User: The target is an ASCH domain-containing protein from an uncultured Desulfovibrio species.

Target sequence: MIYPVISIRQPWAALILLGLKDIENRSWPLPDAYVGVPILLHSSKASRFDPQSINREAHRRGMCILPCDARHVARTGCILGAIVFDGCQGNFGTPQSRWCDEDALFWWHIQEVTRLPQPIPASGHLRFWTFDLV

Starting minibinder: KEEEIFEKMKKFLKNKNVSDGLIKKALKDVKRALKENGELDPEDVLELLAKYILYANEDIAKDKEAREKVLDEVEKFVKEILK

Predicted complex (target, then binder):
Amino acid sequence: MIYPVISIRQPWAALILLGLKDIENRSWPLPDAYVGVPILLHSSKASRFDPQSINREAHRRGMCILPCDARHVARTGCILGAIVFDGCQGNFGTPQSRWCDEDALFWWHIQEVTRLPQPIPASGHLRFWTFDLV
Amino acid sequence: KEEEIFEKMKKFLKNKNVSDGLIKKALKDVKRALKENGELDPEDVLELLAKYILYANEDIAKDKEAREKVLDEVEKFVKEILK
Repeated sequence: MIYPVISIRQPWAALILLGLKDIENRSWPLPDAYVGVPILLHSSKASRFDPQSINREAHRRGMCILPCDARHVARTGCILGAIVFDGCQGNFGTPQSRWCDEDALFWWHIQEVTRLPQPIPASGHLRFWTFDLV
Repeated sequence: KEEEIFEKMKKFLKNKNVSDGLIKKALKDVKRALKENGELDPEDVLELLAKYILYANEDIAKDKEAREKVLDEVEKFVKEILK
């Protein structure tokens, strides 16, 4: 089965999959074709990623994480789950979420997340790409 | 070489009608991302170049087809300079 995929850097990928982060910040808008469609979440490969940053970013925004769940979603270079986006808003008004970056041009709102039972290693690509989830 | 890559980004941004002031800011953001990651991540470069090009060109940012064309050009450029 061929699925669309989006690469998101840690710790933001983990925060999304934990159900805490409801916004993806991008310099380009969510294509209409991907609204309401399950999209695989790939965590970008990184040479430097401190898993404790997941807790720090949540705490910075007044949220709490149980550390036992973070380990499963704290991987890089892997497909970790799926996202359903329900809309995209240009940054022209008041932020609707603590996760909206003032510097982002577009805020993509996250409706649902699902975690895979096991991470699937994969090389990331820019923007939306595809993966054959056999 | 990093210096060669940054010079190429500067020229690319100039060709996309980004002002010298915004180019300086864009390159500063790329340098910050490089320092934080320890390497130039193609995703960071794509996001930052697209951001400043669209900031500098409101008519392109508002036109769906023109915006997609610019995003394709940025992606191609990033793949070329960071391959």

Reply: Every structure and every shift in binding described here comes from computation, not measurement.

User: With the starting design as the reference, what does changing the binder's glutamate 36 to serine do?

Reply: Predicted affinity stays about level, so the reference stands. Either side chain, in helix 2, only grazes the target's Arg48, suggesting there is little to lose.

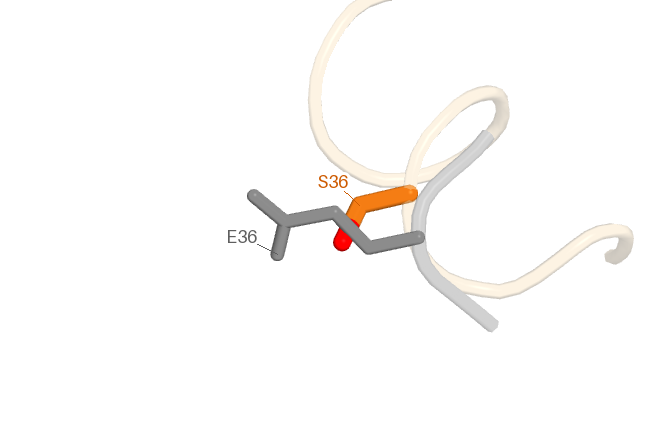
Glutamate 36 to serine, with no target residue near enough to draw; close-ups show old side chains in gray, new ones in orange and target residues in blue. These views use one predicted model apiece and draw its polar contacts as dashes; some don't hold up in repeat predictions, and the text doesn't count them.

User: What about aspartate 44 to glutamate with leucine 46 to glutamate?

Reply: The modelled interaction gets far weaker, and both are dropped. In helix 3, Asp44 forms a salt bridge with the target's Arg9, while Leu46 rests against its Leu126 and Arg127. The new design has no reliable predicted placement. Burying a charge at 46 may be costly, but the longer acid at 44 could also be responsible.

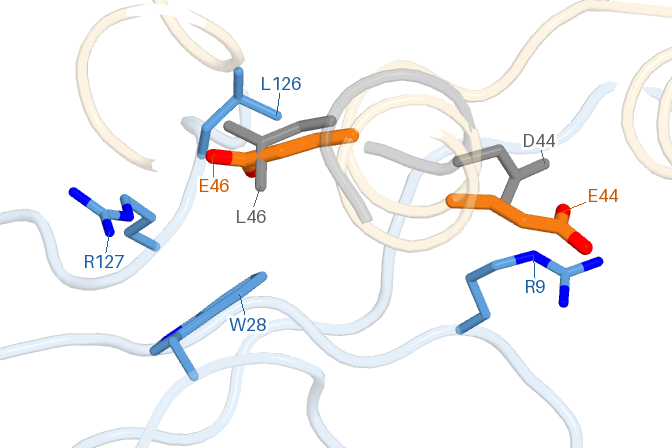
Aspartate 44 and leucine 46 to glutamate, with target Arg9, Trp28, Leu126 and Arg127.

User: And leucine 46 to phenylalanine?

Reply: This is a far better predicted binder and becomes the reference. Phe46 keeps the contacts with the target's Leu126 and Arg127 and also reaches its Trp28. The larger aromatic side chain probably fills this greasy patch more completely. Nearby, the binder's Lys51 takes over from Leu54 against the target's Leu105.

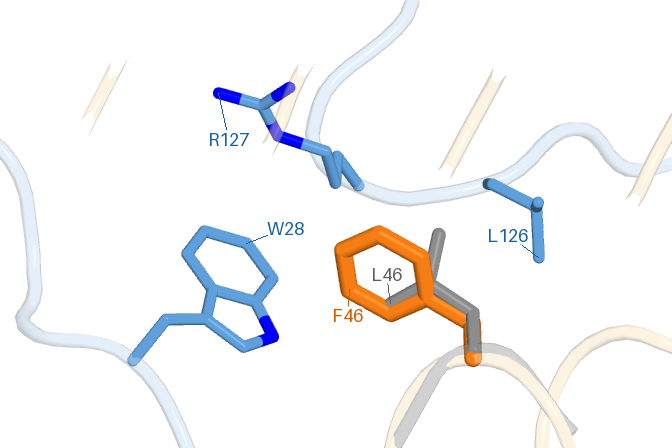
Leucine 46 to phenylalanine, with target Trp28, Leu126 and Arg127.

User: How does asparagine 37 to glutamine fare?

Reply: Predicted binding hardly moves, and Asn37 stays. Both amides, in helix 2, merely brush the target's Arg9, Ser47 and Arg48. A salt bridge appears between binder Lys51 and target Asp103, without evident benefit.

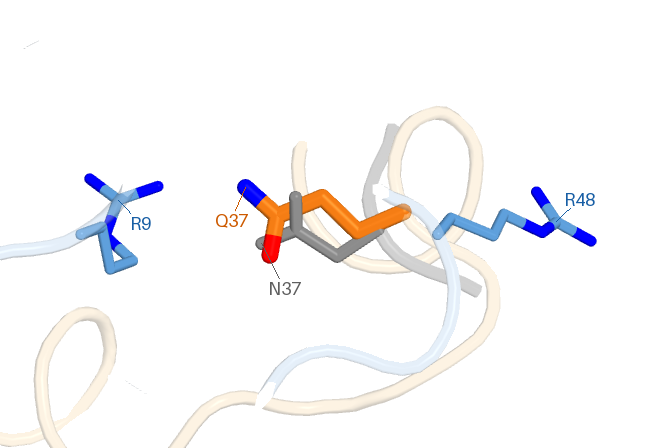
Asparagine 37 to glutamine, with target Arg9 and Arg48.

User: What happens with tyrosine 55 to isoleucine and alanine 61 to tyrosine?

Reply: Predicted affinity rises, and the reference takes both. Neither old residue has a consistent target contact at this stage. Ile55, in helix 3, only skims the target's Leu105, but Tyr61, in helix 4, lies against its Phe92, Leu105 and Phe106. The binder's Leu54 also returns to Leu105, displacing Lys51. Covering that hydrophobic cluster is a plausible explanation, though neither change is tested alone.

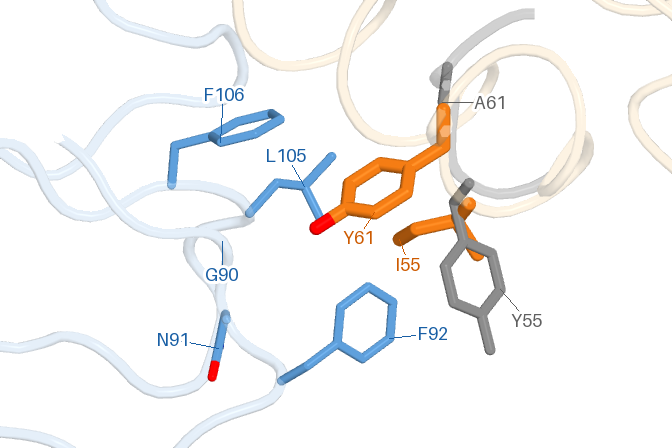
Tyrosine 55 to isoleucine and alanine 61 to tyrosine, with target Phe92, Leu105 and Phe106.

User: And glutamate 43 to methionine with tyrosine 61 to leucine?

Reply: The modelled interaction is about as strong as before, so neither is kept. Met43, in helix 3, gives up glutamate's hydrogen bond to the target's Ser44, but still touches its Leu126 and adds Ser7. Leu61 holds on to target Phe92 and Phe106 while losing Leu105. Both positions may accept a nonpolar, nonaromatic side chain, unless opposite effects are cancelling.

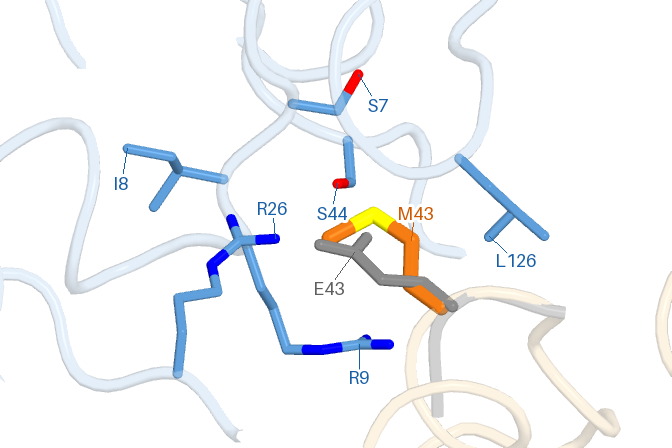
Glutamate 43 to methionine, with target Ser7, Arg9, Arg26, Ser44 and Leu126.

User: What about lysine 35 to isoleucine with glutamate 43 to arginine?

Reply: The pair makes a poorer predicted binder and is discarded. In helix 2, Ile35 loses the backbone hydrogen bond that Lys35 makes to the target's Arg48. Arg43 keeps the contacts with target Ser44 and Leu126 and hydrogen-bonds to the backbone of Lys45, but puts a positive charge beside the target's Arg9. That repulsion, the lost bond or both could explain the decline.

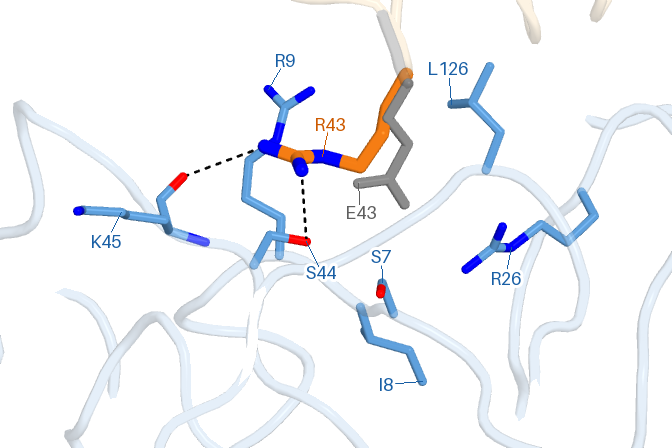
Glutamate 43 to arginine, with target Arg9, Arg26, Ser44, Lys45 and Leu126.

User: Next, aspartate 41 to asparagine with phenylalanine 46 to lysine?

Reply: Predicted affinity falls sharply, leaving the reference in place. No dependable bound arrangement emerges. Asn41, in the loop before helix 3, lacks the charge that pairs Asp41 with the target's Arg9. Lys46 replaces the ring against target Trp28, Leu126 and Arg127 with a positive charge. Either could be damaging, and their effects cannot be separated.

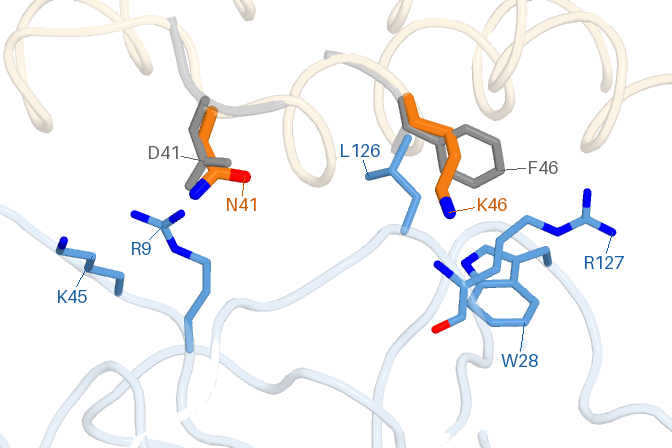
Aspartate 41 to asparagine and phenylalanine 46 to lysine, overlaid on the earlier design's pose, with target Arg9, Trp28, Leu126 and Arg127.

User: What does isoleucine 55 to leucine do?

Reply: It leaves predicted binding essentially unchanged, and Ile55 remains. Leucine sits more fully against the target's Leu105, but the extra contact apparently adds little.

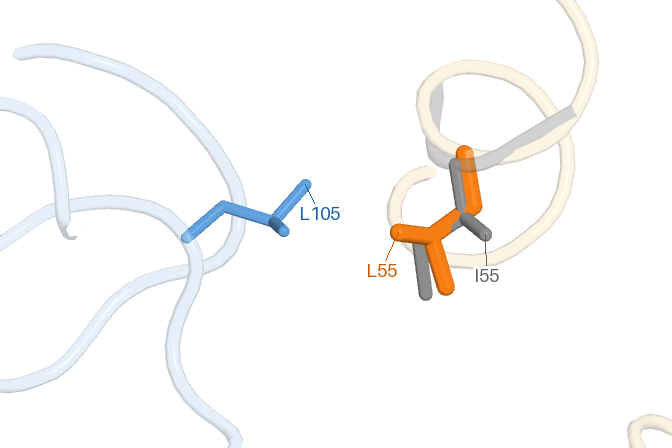
Isoleucine 55 to leucine, with target Leu105.

User: And proline 42 to methionine with leucine 54 to aspartate?

Reply: The modelled interaction gets weaker, so both helix 3 changes are set aside. Met42, like proline, scarcely reaches the target's Leu126. Asp54 still meets the target's Leu105, now offering a charge to a greasy side chain, and binder Tyr61 loses target Phe92 and Phe106. Disruption of this hydrophobic patch seems likely, although replacing the proline may contribute.

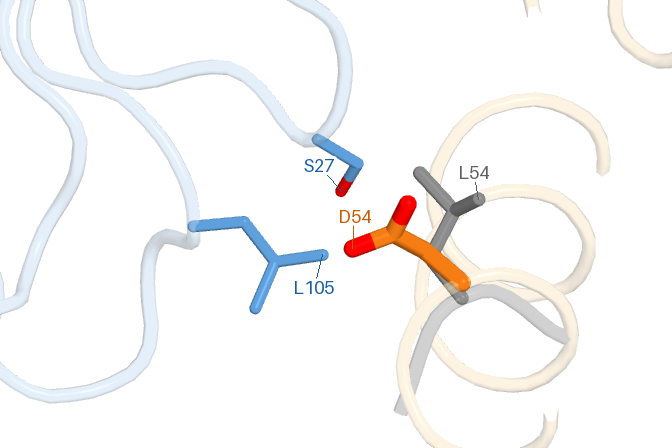
Leucine 54 to aspartate, with target Ser27 and Leu105.

User: How about glutamate 68 to aspartate?

Reply: Predicted affinity holds roughly steady, and the reference keeps Glu68. The shorter acid, in helix 5, loses its salt bridge to the target's Arg127, while the backbone of binder Leu71 gains a hydrogen bond to that arginine. The binder's Asp72 and Glu75 also pair with it, perhaps making this bridge dispensable.

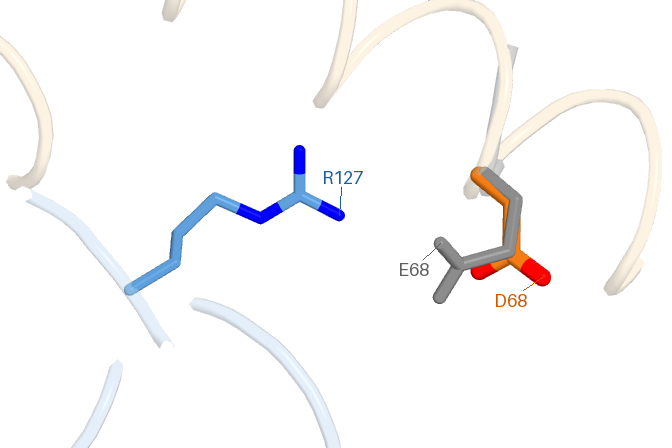
Glutamate 68 to aspartate, with target Arg127.

User: And lysine 64 to arginine?

Reply: As a predicted binder it is neither better nor poorer, so Lys64 stays. Both side chains reach from helix 5 to form a salt bridge with the target's Asp32, and either positive group seems to serve.

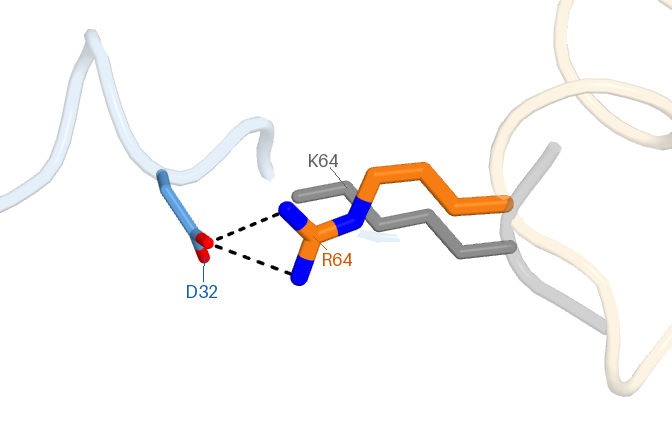
Lysine 64 to arginine, with target Asp32.

User: What comes of alanine 50 to valine?

Reply: The modelled interaction gets stronger, making this the reference. Alanine, in helix 3, falls just short of the target's Ser27, whereas valine nestles against it, probably filling a small gap. Elsewhere, binder Glu39 gains a hydrogen bond to target Ser47, and binder Leu71 settles against target Arg127.

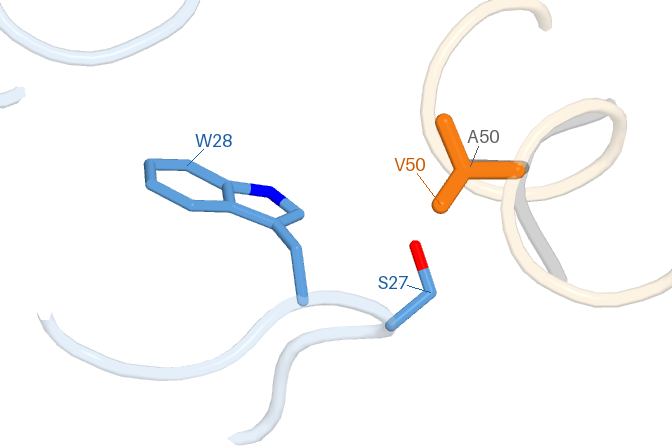
Alanine 50 to valine, with target Ser27 and Trp28.

User: What about glutamate 75 to arginine?

Reply: Predicted affinity falls, and Glu75 is retained. From helix 5, the glutamate lies against the target's Leu126 and Arg127 and forms a salt bridge with the latter. Arginine keeps only the Leu126 contact, and binder Asp72 loses its bridge to Arg127 too. Reversing the charge probably unsettles the acidic cluster around that arginine.

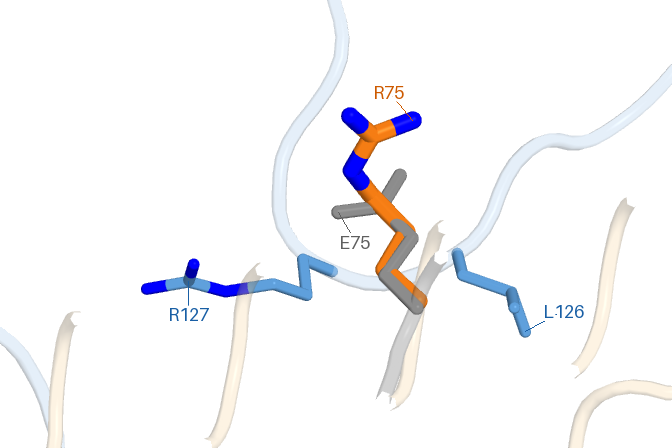
Glutamate 75 to arginine, with target Leu126 and Arg127.

User: And lysine 11 to glutamate with asparagine 37 to glutamine?

Reply: There is no clear shift in predicted binding, and neither is adopted. Position 11, in helix 1, makes no lasting target contact with either charge. Gln37, like asparagine, stays on the fringe of the target's Arg9, Ser47 and Arg48.

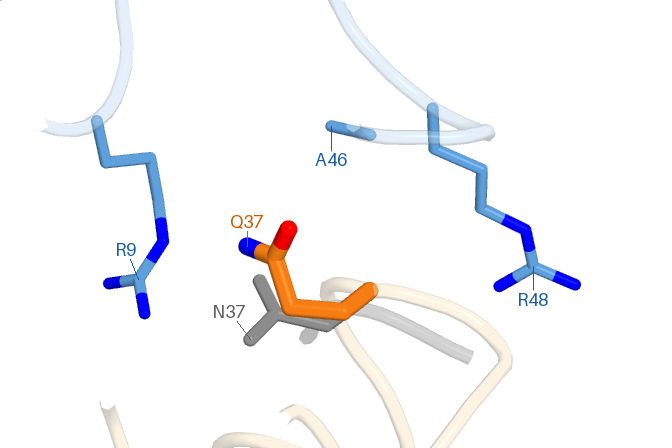
Asparagine 37 to glutamine, with target Arg9, Ala46 and Arg48.

User: What about asparagine 37 to glutamine alone on this reference?

Reply: Predicted affinity is again much the same, so Asn37 stays. The longer amide makes the same glancing contacts with target Arg9, Ser47 and Arg48.

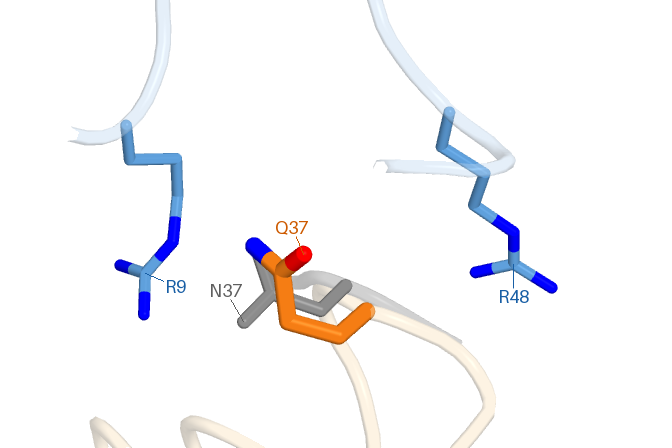
Asparagine 37 to glutamine, with target Arg9 and Arg48.

User: Which design is best overall, and what does this target want?

Reply: The best combines leucine 46 to phenylalanine, tyrosine 55 to isoleucine, alanine 61 to tyrosine and alanine 50 to valine. It is a far better predicted binder than the start, with a confidently modelled interface.

Final sequence: KEEEIFEKMKKFLKNKNVSDGLIKKALKDVKRALKENGELDPEDVFELLVKYILIANEDIYKDKEAREKVLDEVEKFVKEILK

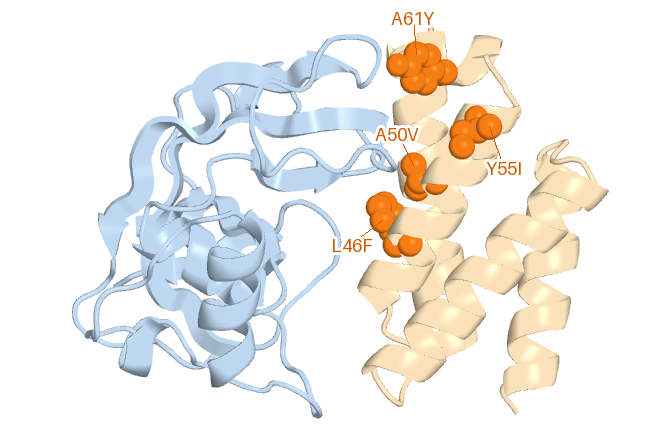
The final complex, with the target pale blue, the binder pale orange and side chains that differ from the start as orange spheres.

The predictions favor hydrophobic packing flanked by complementary charges. The clearest preferences are phenylalanine at binder position 46, against target Trp28, Leu126 and Arg127, and valine at 50, against target Ser27. Binder Leu54 and a sizeable hydrophobic residue at 61 appear to suit the target's Leu105 and Phe106 patch, although Tyr61 ends up touching only Phe106 and the evidence comes from paired changes.

Around this core, the models favor acids facing the target's arginines: Asp41 and Asp44 for Arg9, and Glu75, supported by Glu68 and Asp72, for Arg127. Binder Glu47, never varied, pairs with target Arg26 and hydrogen-bonds to Ser27 and Trp28. Lysine or arginine at 64 suits target Asp32, while positions 11, 36 and 37 tolerate the changes tried.

The predictions argue against arginine at binder position 75. Less certainly, since each comes with a second change, they disfavor either charge at 46, aspartate at 54, arginine at 43 and altering the aspartates that hold the target's Arg9.